# Nanobody design against a poplar pentacotripeptide-repeat domain

A lone histidine sits among the arginines, lysines and hydrophobic side chains of this largely helical binding site. The target is the pentacotripeptide-repeat region of a PRORP domain-containing protein from Populus trichocarpa, and the binder is a 126-residue nanobody. All structures and effects on binding here are computed predictions, not measurements.

Target: MLERGVKPDNFTFSTIISCARLCNLADKAVEWFEKMPSFGLEPDDVTFSTMIDSYGRAGNVEKALSLYDRARTGEWRLDATPFSTLIRIYKVARNFDGCLNFYEEMKALGVKPNLVIYKILLDDMGRAKRPWQVKKFYQDIIDNGLSPSFVTYAALLHAYGRARYGDDAFKIYREMKEKGFGIECSSL

Starting nanobody: EVQLQASGGGLVQAGGSLRLSCAASGRTLRNYAVAWFRQAPGKEREFVTAISGVNGRTSYTDSVKGRFTISRDNAKNTVYLEMNSLKPEDTAVYYCATDGTPSDDTYYYEAEYDYWGQGTQVTVSS

The two are predicted to dock like this:
Amino acid sequence: MLERGVKPDNFTFSTIISCARLCNLADKAVEWFEKMPSFGLEPDDVTFSTMIDSYGRAGNVEKALSLYDRARTGEWRLDATPFSTLIRIYKVARNFDGCLNFYEEMKALGVKPNLVIYKILLDDMGRAKRPWQVKKFYQDIIDNGLSPSFVTYAALLHAYGRARYGDDAFKIYREMKEKGFGIECSSL
Amino acid sequence: EVQLQASGGGLVQAGGSLRLSCAASGRTLRNYAVAWFRQAPGKEREFVTAISGVNGRTSYTDSVKGRFTISRDNAKNTVYLEMNSLKPEDTAVYYCATDGTPSDDTYYYEAEYDYWGQGTQVTVSS
């Protein structure tokens, strides 16, 4: 049908791009996305969010940030997924304040952070040796009604350990054990 | 600290197979992401494959999909790279690397991996 002169619409491109992402074919997702202008199509909210994430996961920081800038000036609404990628971009650049700015911006836009985002932020603040920020993010997780996962607790322990906040680390370790997460010293 | 030892490289003819090993000491690899990168002569180091720690997800660069397989043996504290149908363009020094915190994801960024092994040379002749 596509080869027979029937013009694909946004639903067609969104479906192909989503399938490519689910099959872990980020390069194919990019390929189809970059064809959209040649068909006279503008991406919708879902395609835009998917492509920020796809470019970011592929290491194409410039294009991921360019798409984000377009979202800031346009009508597109992003979910939490591209924000986790954007925050990770700044983590890799060791721009910890940039990570915090994206976190505050996502909240100001009404996008609720999830445990993936908090894991990234906890790792960042541990590396930045900002245990007060680690403590604040832990409280934010609880206040937002999220249930910490094993990965969440492990990130807290590592962050407090880097900062030599032994009492706080011990409290987290105890809470992990009470919730039934098994932990070996070698996994720390 | 964790220390990684990559081994299993060598000379092989095109179409052949090799198995690389990344053995860890000082820390378990259980729950941590492990990746293989490679660097061909005169080129930048590039991502090859990774396995996540917690959920065992795998990622592969397109040029190796279907030919390479990453796996984990927690009992031996070792991650393997099975390389089949090798091509001359696979010639490179292969490095293994691991994350500094437990992870349930894989990304292509070198900077996400805190600990790196010594490389092992793979040479594929025509």
């Amino acid at each position: 049908m596509l080869e027979r002169g029937v013009k694909p619409d946004n639903f067609t491109f969104s479906t192909i791009i989503s399938c490519a992402r689910l099959c872990n074919l980020a390069d194919k997702a990019v390929e189809w996305f970059e064809k959209m202008p040649s068909f006279g199509l503008e991406p919708d909210d879902v395609t835009f969010s998917t492509m920020i994430d796809s470019y970011g996961r592929a290491g194409n920081v410039e294009k991921a940030l360019s798409l984000y800038d377009r979202a800031r000036t346009g009508e597109w609404r992003l979910d939490a997924t591209p924000f986790s990628t954007l925050i990770r971009i700044y983590k890799v650049a060791r721009n910890f304040d940039g990570c915090l700015n994206f976190y505050e911006e996502m909240k100001a836009l009404g996008v609720k952070p999830n445990l993936v985002i908090y894991k990234i932020l906890l790792d960042d603040m541990g590396r930045a040796k900002r245990p007060w920020q680690v403590k604040k993010f832990y409280q934010d997780i609880i206040d937002n009604g999220l249930s910490p996962s094993f990965v969440t607790y492990a990130a807290l322990l590592h962050a407090y350990g880097r900062a030599r906040y032994g009492d706080d680390a011990f409290k987290i370790y105890r809470e992990m054990k009470e919730k039934g997460f098994g932990i070996e010293c070698s996994s720390l | 600290e964790v220390q990684l030892q990559a081994s299993g490289g060598g000379l092989v003819q095109a179409g052949g197979s090799l198995r690389l090993s990344c053995a860890a000491s000082g820390r378990t690899l259980r729950n941590y992401a492990v990746a293989w990168f490679r660097q061909a002569p005169g080129k930048e180091r590039e991502f090859v494959t990774a396995i996540s720690g917690v959920n065992g997800r795998t990622s592969y660069t397109d040029s190796v999909k279907g030919r390479f397989t990453i796996s984990r043996d927690n009992a031996k504290n070792t991650v393997y790279l099975e390389m089949n149908s090798l091509k001359p363009e696979d010639t490179a020094v292969y490095y293994c690397a691991t994350d500094g915190t437990p992870s349930d994801d894989t990304y292509y960024y070198e900077a996400e991996y805190d600990y790196w092994g010594q490389g092992t040379q793979v040479t594929v002749s025509s």

Numbering runs sequentially along each chain rather than by an antibody scheme. Each round mutates the reference, the best design so far, and is judged against it. Mutated residues always belong to the binder.

## Round 1: P102→N

The P102→N variant is predicted to bind far less strongly than the starting design. In CDR3, P102 rests against target F150 and A154, and its backbone hydrogen bonds to target K119. With asparagine, the nanobody has no reliable placement. A polar amide may be a poor match for this hydrophobic patch.

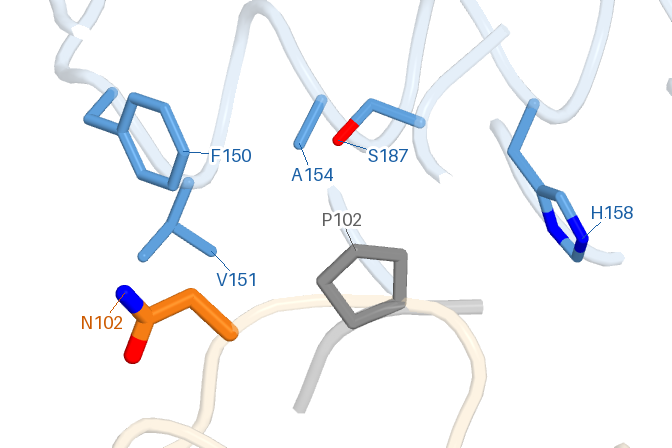
P102→N near target F150, A154 and H158, with the old side chain gray, the new one orange and target residues blue. Each close-up shows one of several predicted models, with close polar atoms joined by dashes; the text goes by what most predictions agree on, which may be fewer bonds.

## Round 2: P102→Y

Following P102→Y, predicted binding is sharply reduced, again without a trustworthy complex. Tyrosine offers hydrophobic surface but is much larger than proline. Together, these rounds suggest that the space beside target F150 and A154 suits a compact, nonpolar residue.

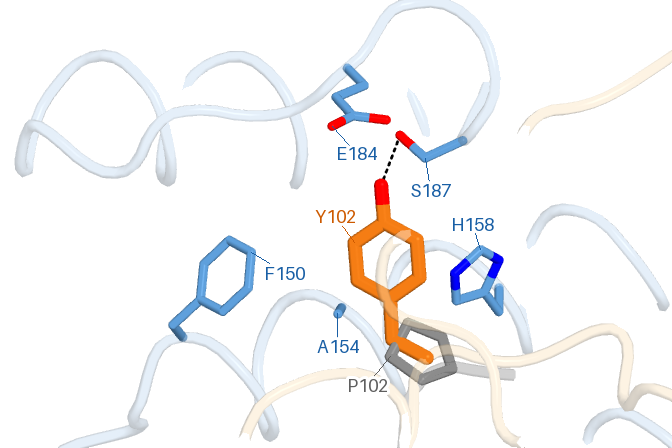
P102→Y with target F150, A154 and H158.

## Round 3: T101→D

Predicted affinity after T101→D is much lower. T101, in CDR3, hydrogen bonds to target K119 and D123 and lies against H158. The variant has no dependable binding mode. One possibility is that the loop holds the new carboxylate unfavorably near target D123.

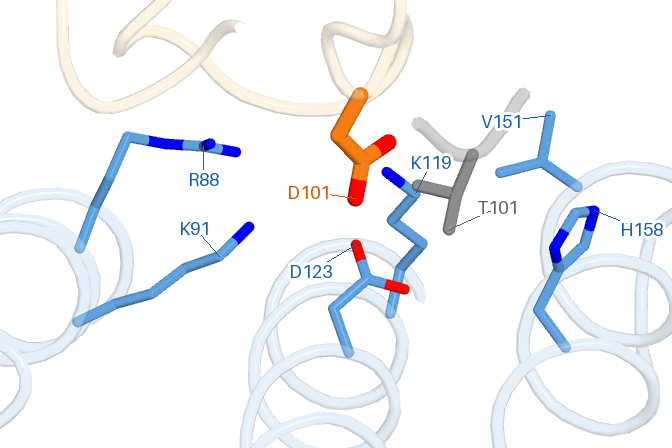
T101→D laid onto the reference pose, with target K119, D123 and H158.

## Round 4: D114→Y

With D114→Y, binding is expected to decrease relative to the reference. The CDR3 aspartate forms a salt bridge with target R127, whereas tyrosine only leans on R127 and R162. Binder V54 also loses contact with target F150. Aromatic packing seems a poor exchange for charge pairing here.

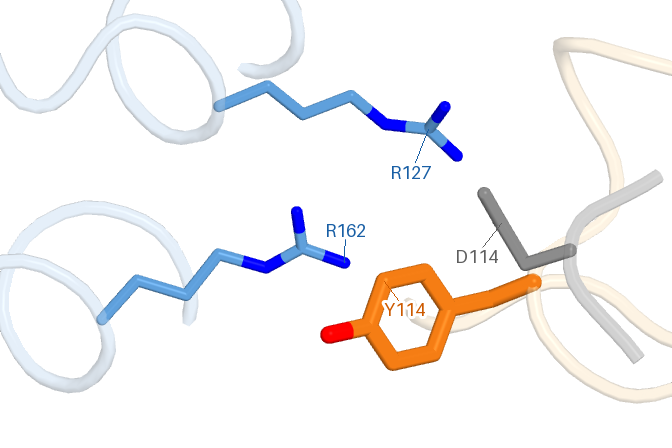
D114→Y with target R127 and R162.

## Round 5: T101→D and P102→V

Together, T101→D and P102→V are predicted to make the binder more potent, and this variant becomes the reference. D101 trades threonine's hydrogen bonds for salt bridges to target K91, R127 and R162, although it sits near the like-charged D123. V102 keeps the backbone hydrogen bond to target K119 and packs against A154 and H158.

The same aspartate fares badly beside proline in round 3, so its effect depends on its neighbor. Valine plausibly frees the backbone enough for D101 to reach the basic cluster while remaining compact and nonpolar. Valine is not tested alone.

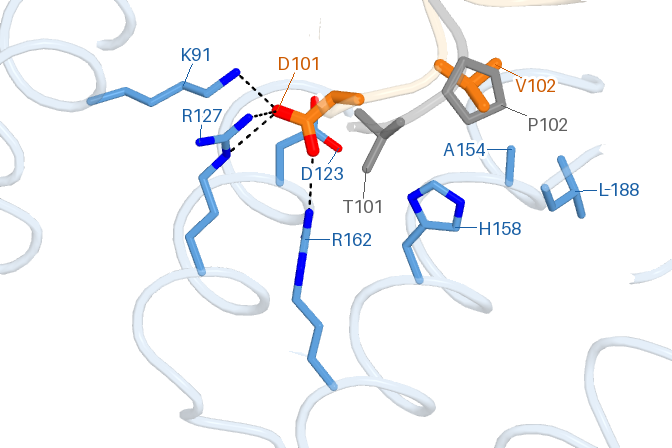
T101→D and P102→V with target K91, D123, R127, A154, H158 and R162.

## Round 6: V54→I and D101→S

Taken as a pair, V54→I and D101→S appear to disfavor binding in the prediction. V54, in CDR2, packs against target F150 and V151, but the larger isoleucine only grazes V151. S101 loses the aspartate's salt bridges, and the bridge from binder D99 to target R127 also disappears. Lost charge pairing and poorer packing could both contribute.

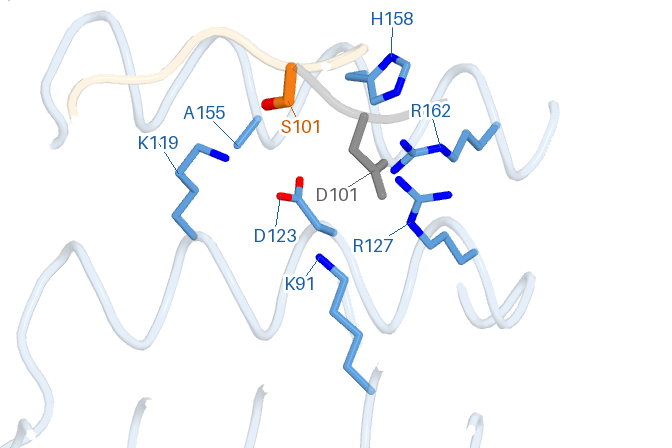
D101→S with target K91, D123, R127 and R162.

## Round 7: D101→L and Y108→R

The variant with D101→L and Y108→R is expected to bind much less strongly, and no credible complex emerges. Leucine cannot pair with the basic residues around position 101. In CDR3, Y108 hydrogen bonds to target N24 and packs against R57, which an arginine might repel. Either mutation could be responsible.

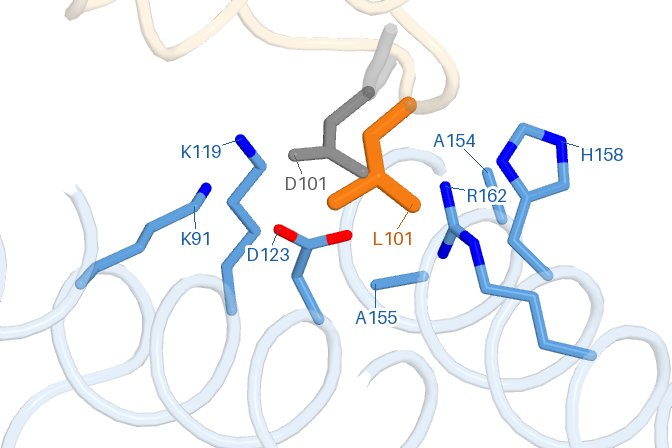
D101→L with target K91, D123, H158 and R162.

## Round 8: Y32→D

Following Y32→D, modelled binding drops steeply. In the reference, this CDR1 tyrosine packs against target H158 and hydrogen bonds to it. The aspartate variant cannot be placed with confidence. The ring may matter for that contact or for supporting the binder's own loops.

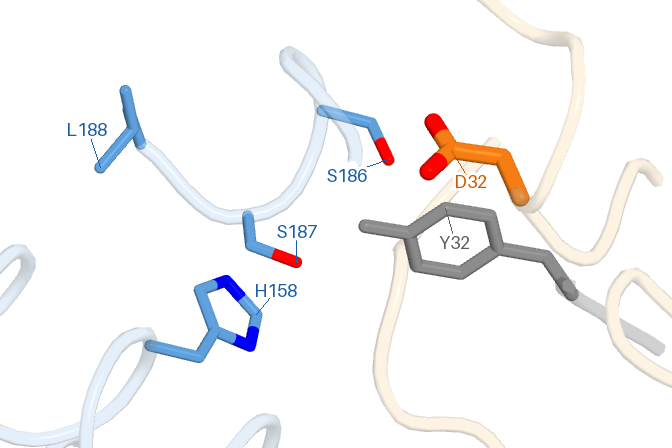
Y32→D with target H158, S186, S187 and L188.

## Round 9: D99→N, G100→L and Y109→T

Predicted affinity after the CDR3 mutations D99→N, G100→L and Y109→T is reduced. N99 gives up the salt bridge to target R127, while L100 gains a backbone hydrogen bond to H158. Y109 covers target G59 and V92, but the smaller threonine merely brushes R57, A58 and G59. Lost packing is a plausible cost, though no mutation is isolated.

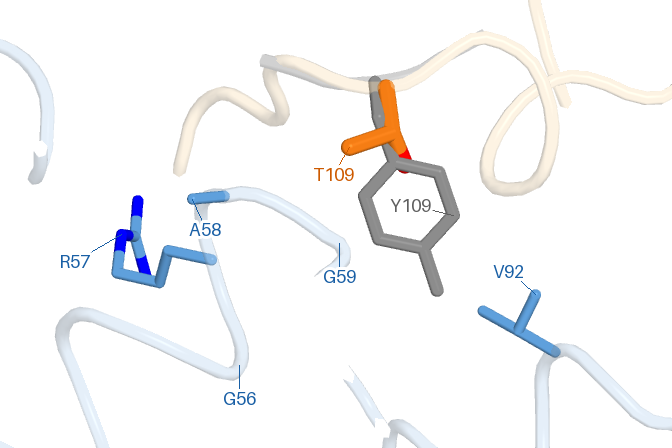
Y109→T with target R57, A58, G59 and V92.

## Round 10: G100→Y

With G100→Y, binding is expected to fall far below the reference. G100 makes only glancing contact with target R127, H158 and R162, and the tyrosine variant has no reliable pose. A large ring may crowd this spot, or the loop may need glycine's flexibility.

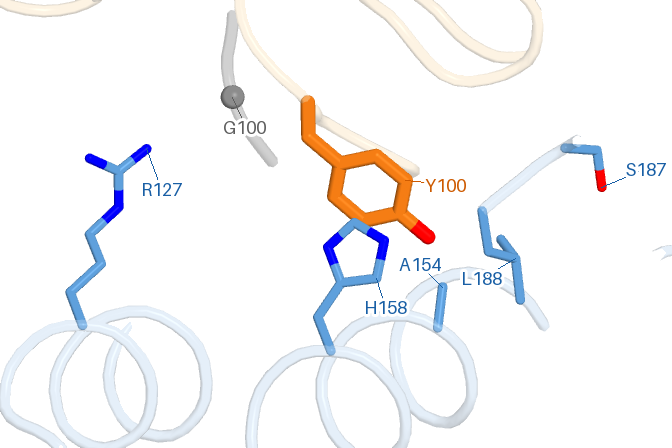
G100→Y laid onto the reference pose, with target R127, A154 and H158.

## Round 11: A111→G

A111→G is predicted to render the binder more potent, and it is carried into the new reference. Both residues at this CDR3 position scarcely contact target V92, so local contacts do not explain the gain. Elsewhere, binder T106 gains a backbone hydrogen bond to target R57, perhaps because the loop can settle differently. Binder Y32 loses its contacts with target H158, suggesting that those alone do not explain round 8.

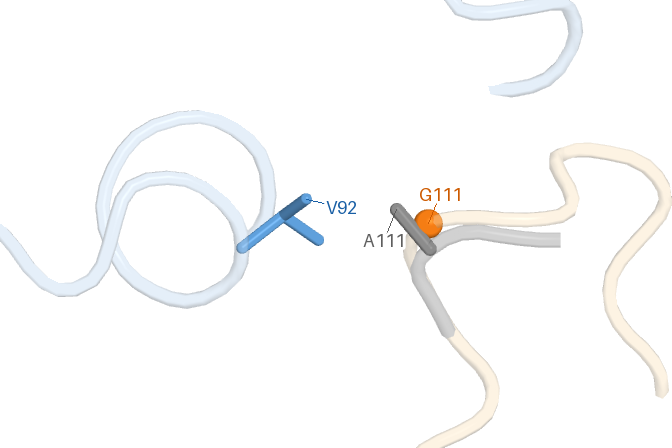
A111→G with target V92.

## Round 12: R30→S

Taken on its own, R30→S appears roughly neutral for predicted binding, and the reference keeps R30. The CDR1 arginine forms a salt bridge with target E184, while serine only skims S187. That bridge seems to add little, possibly because it is exposed to solvent.

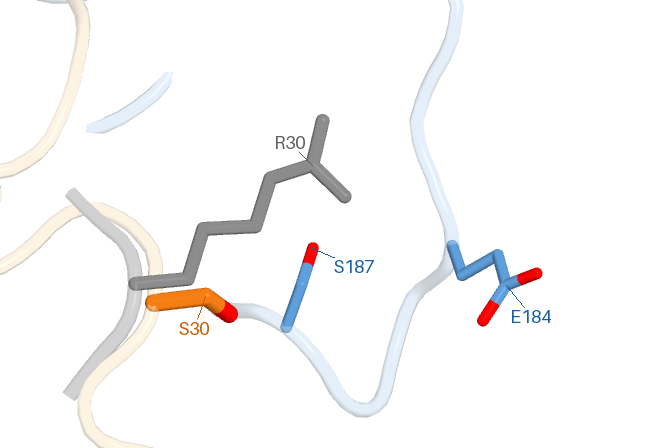
R30→S with target E184 and S187.

## Round 13: D99→M, T106→V and Y108→E

The variant with D99→M, T106→V and Y108→E is predicted to bind more strongly and becomes the reference. M99 loses the salt bridge to target R127 and hardly reaches R88. V106 retains the backbone hydrogen bond to target R57. E108 keeps only faint contact with target N24 and R57, while binder Y107 gains packing against R57.

The contacts do not readily explain the gain, and no single mutation can take credit. Glutamate may suit the positive surroundings, and the D99 salt bridge is evidently dispensable in this combination.

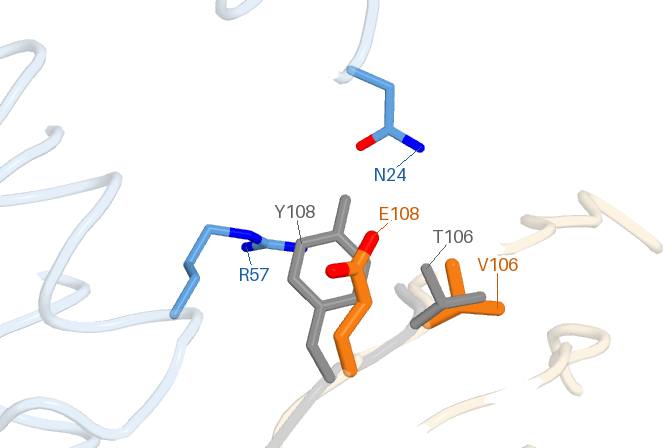
T106→V and Y108→E with target N24 and R57.

## Round 14: Y107→F

Following Y107→F, predicted binding is essentially unaltered, so Y107 stays. Either ring at this CDR3 position packs against target R57 and R88, but phenylalanine lacks the hydrogen bond to R88. The ring appears to matter more than the hydroxyl.

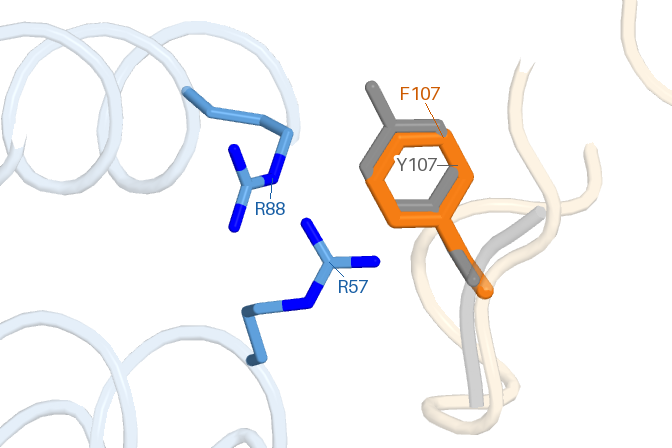
Y107→F with target R57 and R88.

## Round 15: G100→Q

Predicted affinity after G100→Q is greatly reduced. Glycine lies just within reach of target R127 and R162, and glutamine leaves no convincing complex. Leucine retains a pose in round 9, but every variant that replaces G100 fares worse, suggesting a need for little bulk or for glycine's backbone freedom.

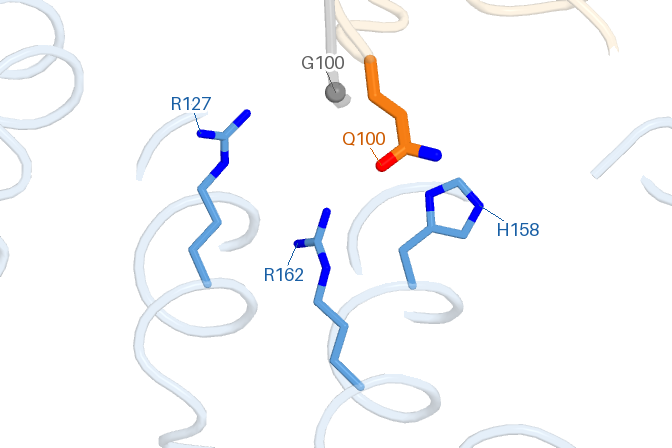
G100→Q laid onto the reference pose, with target R127, H158 and R162.

## The resulting design

The best design comes from round 13 and carries D99→M, T101→D, P102→V, T106→V, Y108→E and A111→G. Its interface is confidently modelled, and it is predicted to bind far better than the start.

Final nanobody: EVQLQASGGGLVQAGGSLRLSCAASGRTLRNYAVAWFRQAPGKEREFVTAISGVNGRTSYTDSVKGRFTISRDNAKNTVYLEMNSLKPEDTAVYYCATMGDVSDDVYEYEGEYDYWGQGTQVTVSS

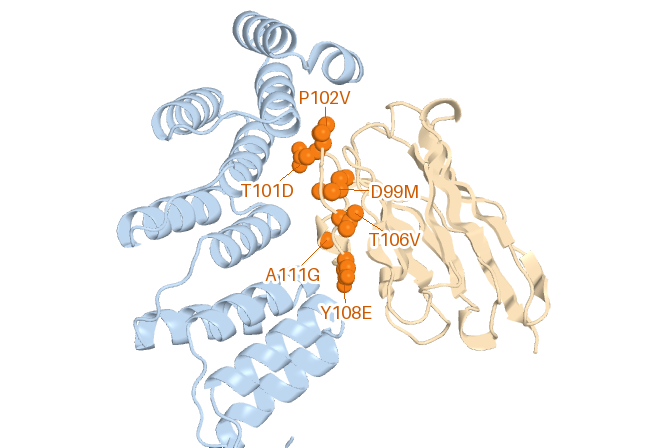
The whole final complex, with the target pale blue, the binder pale orange and side chains that differ from the start as orange spheres.

## What this target wants

The predictions favor a CDR3 that sets acidic side chains against the target's basic helices. Binder D101 pairs with target K91, R127 and R162, D114 with R127, D105 with R57, and E112 with R88. D101 is favored together with a compact, nonpolar V102, whose backbone hydrogen bonds to target K119.

Packing completes the modelled interface. Binder V54 meets target F150 and V151, an aromatic ring at 107 lies against R57 and R88, and Y109 covers A58 and G59. Glycine is preferred at binder positions 100 and 111, while R30 and the Y107 hydroxyl seem optional.

The predictions argue against replacing G100, putting asparagine or tyrosine at 102, placing D101 beside proline, and swapping Y32 for aspartate or D114 for tyrosine. Variants that remove the charge from D101 also fare worse, though each carries another mutation.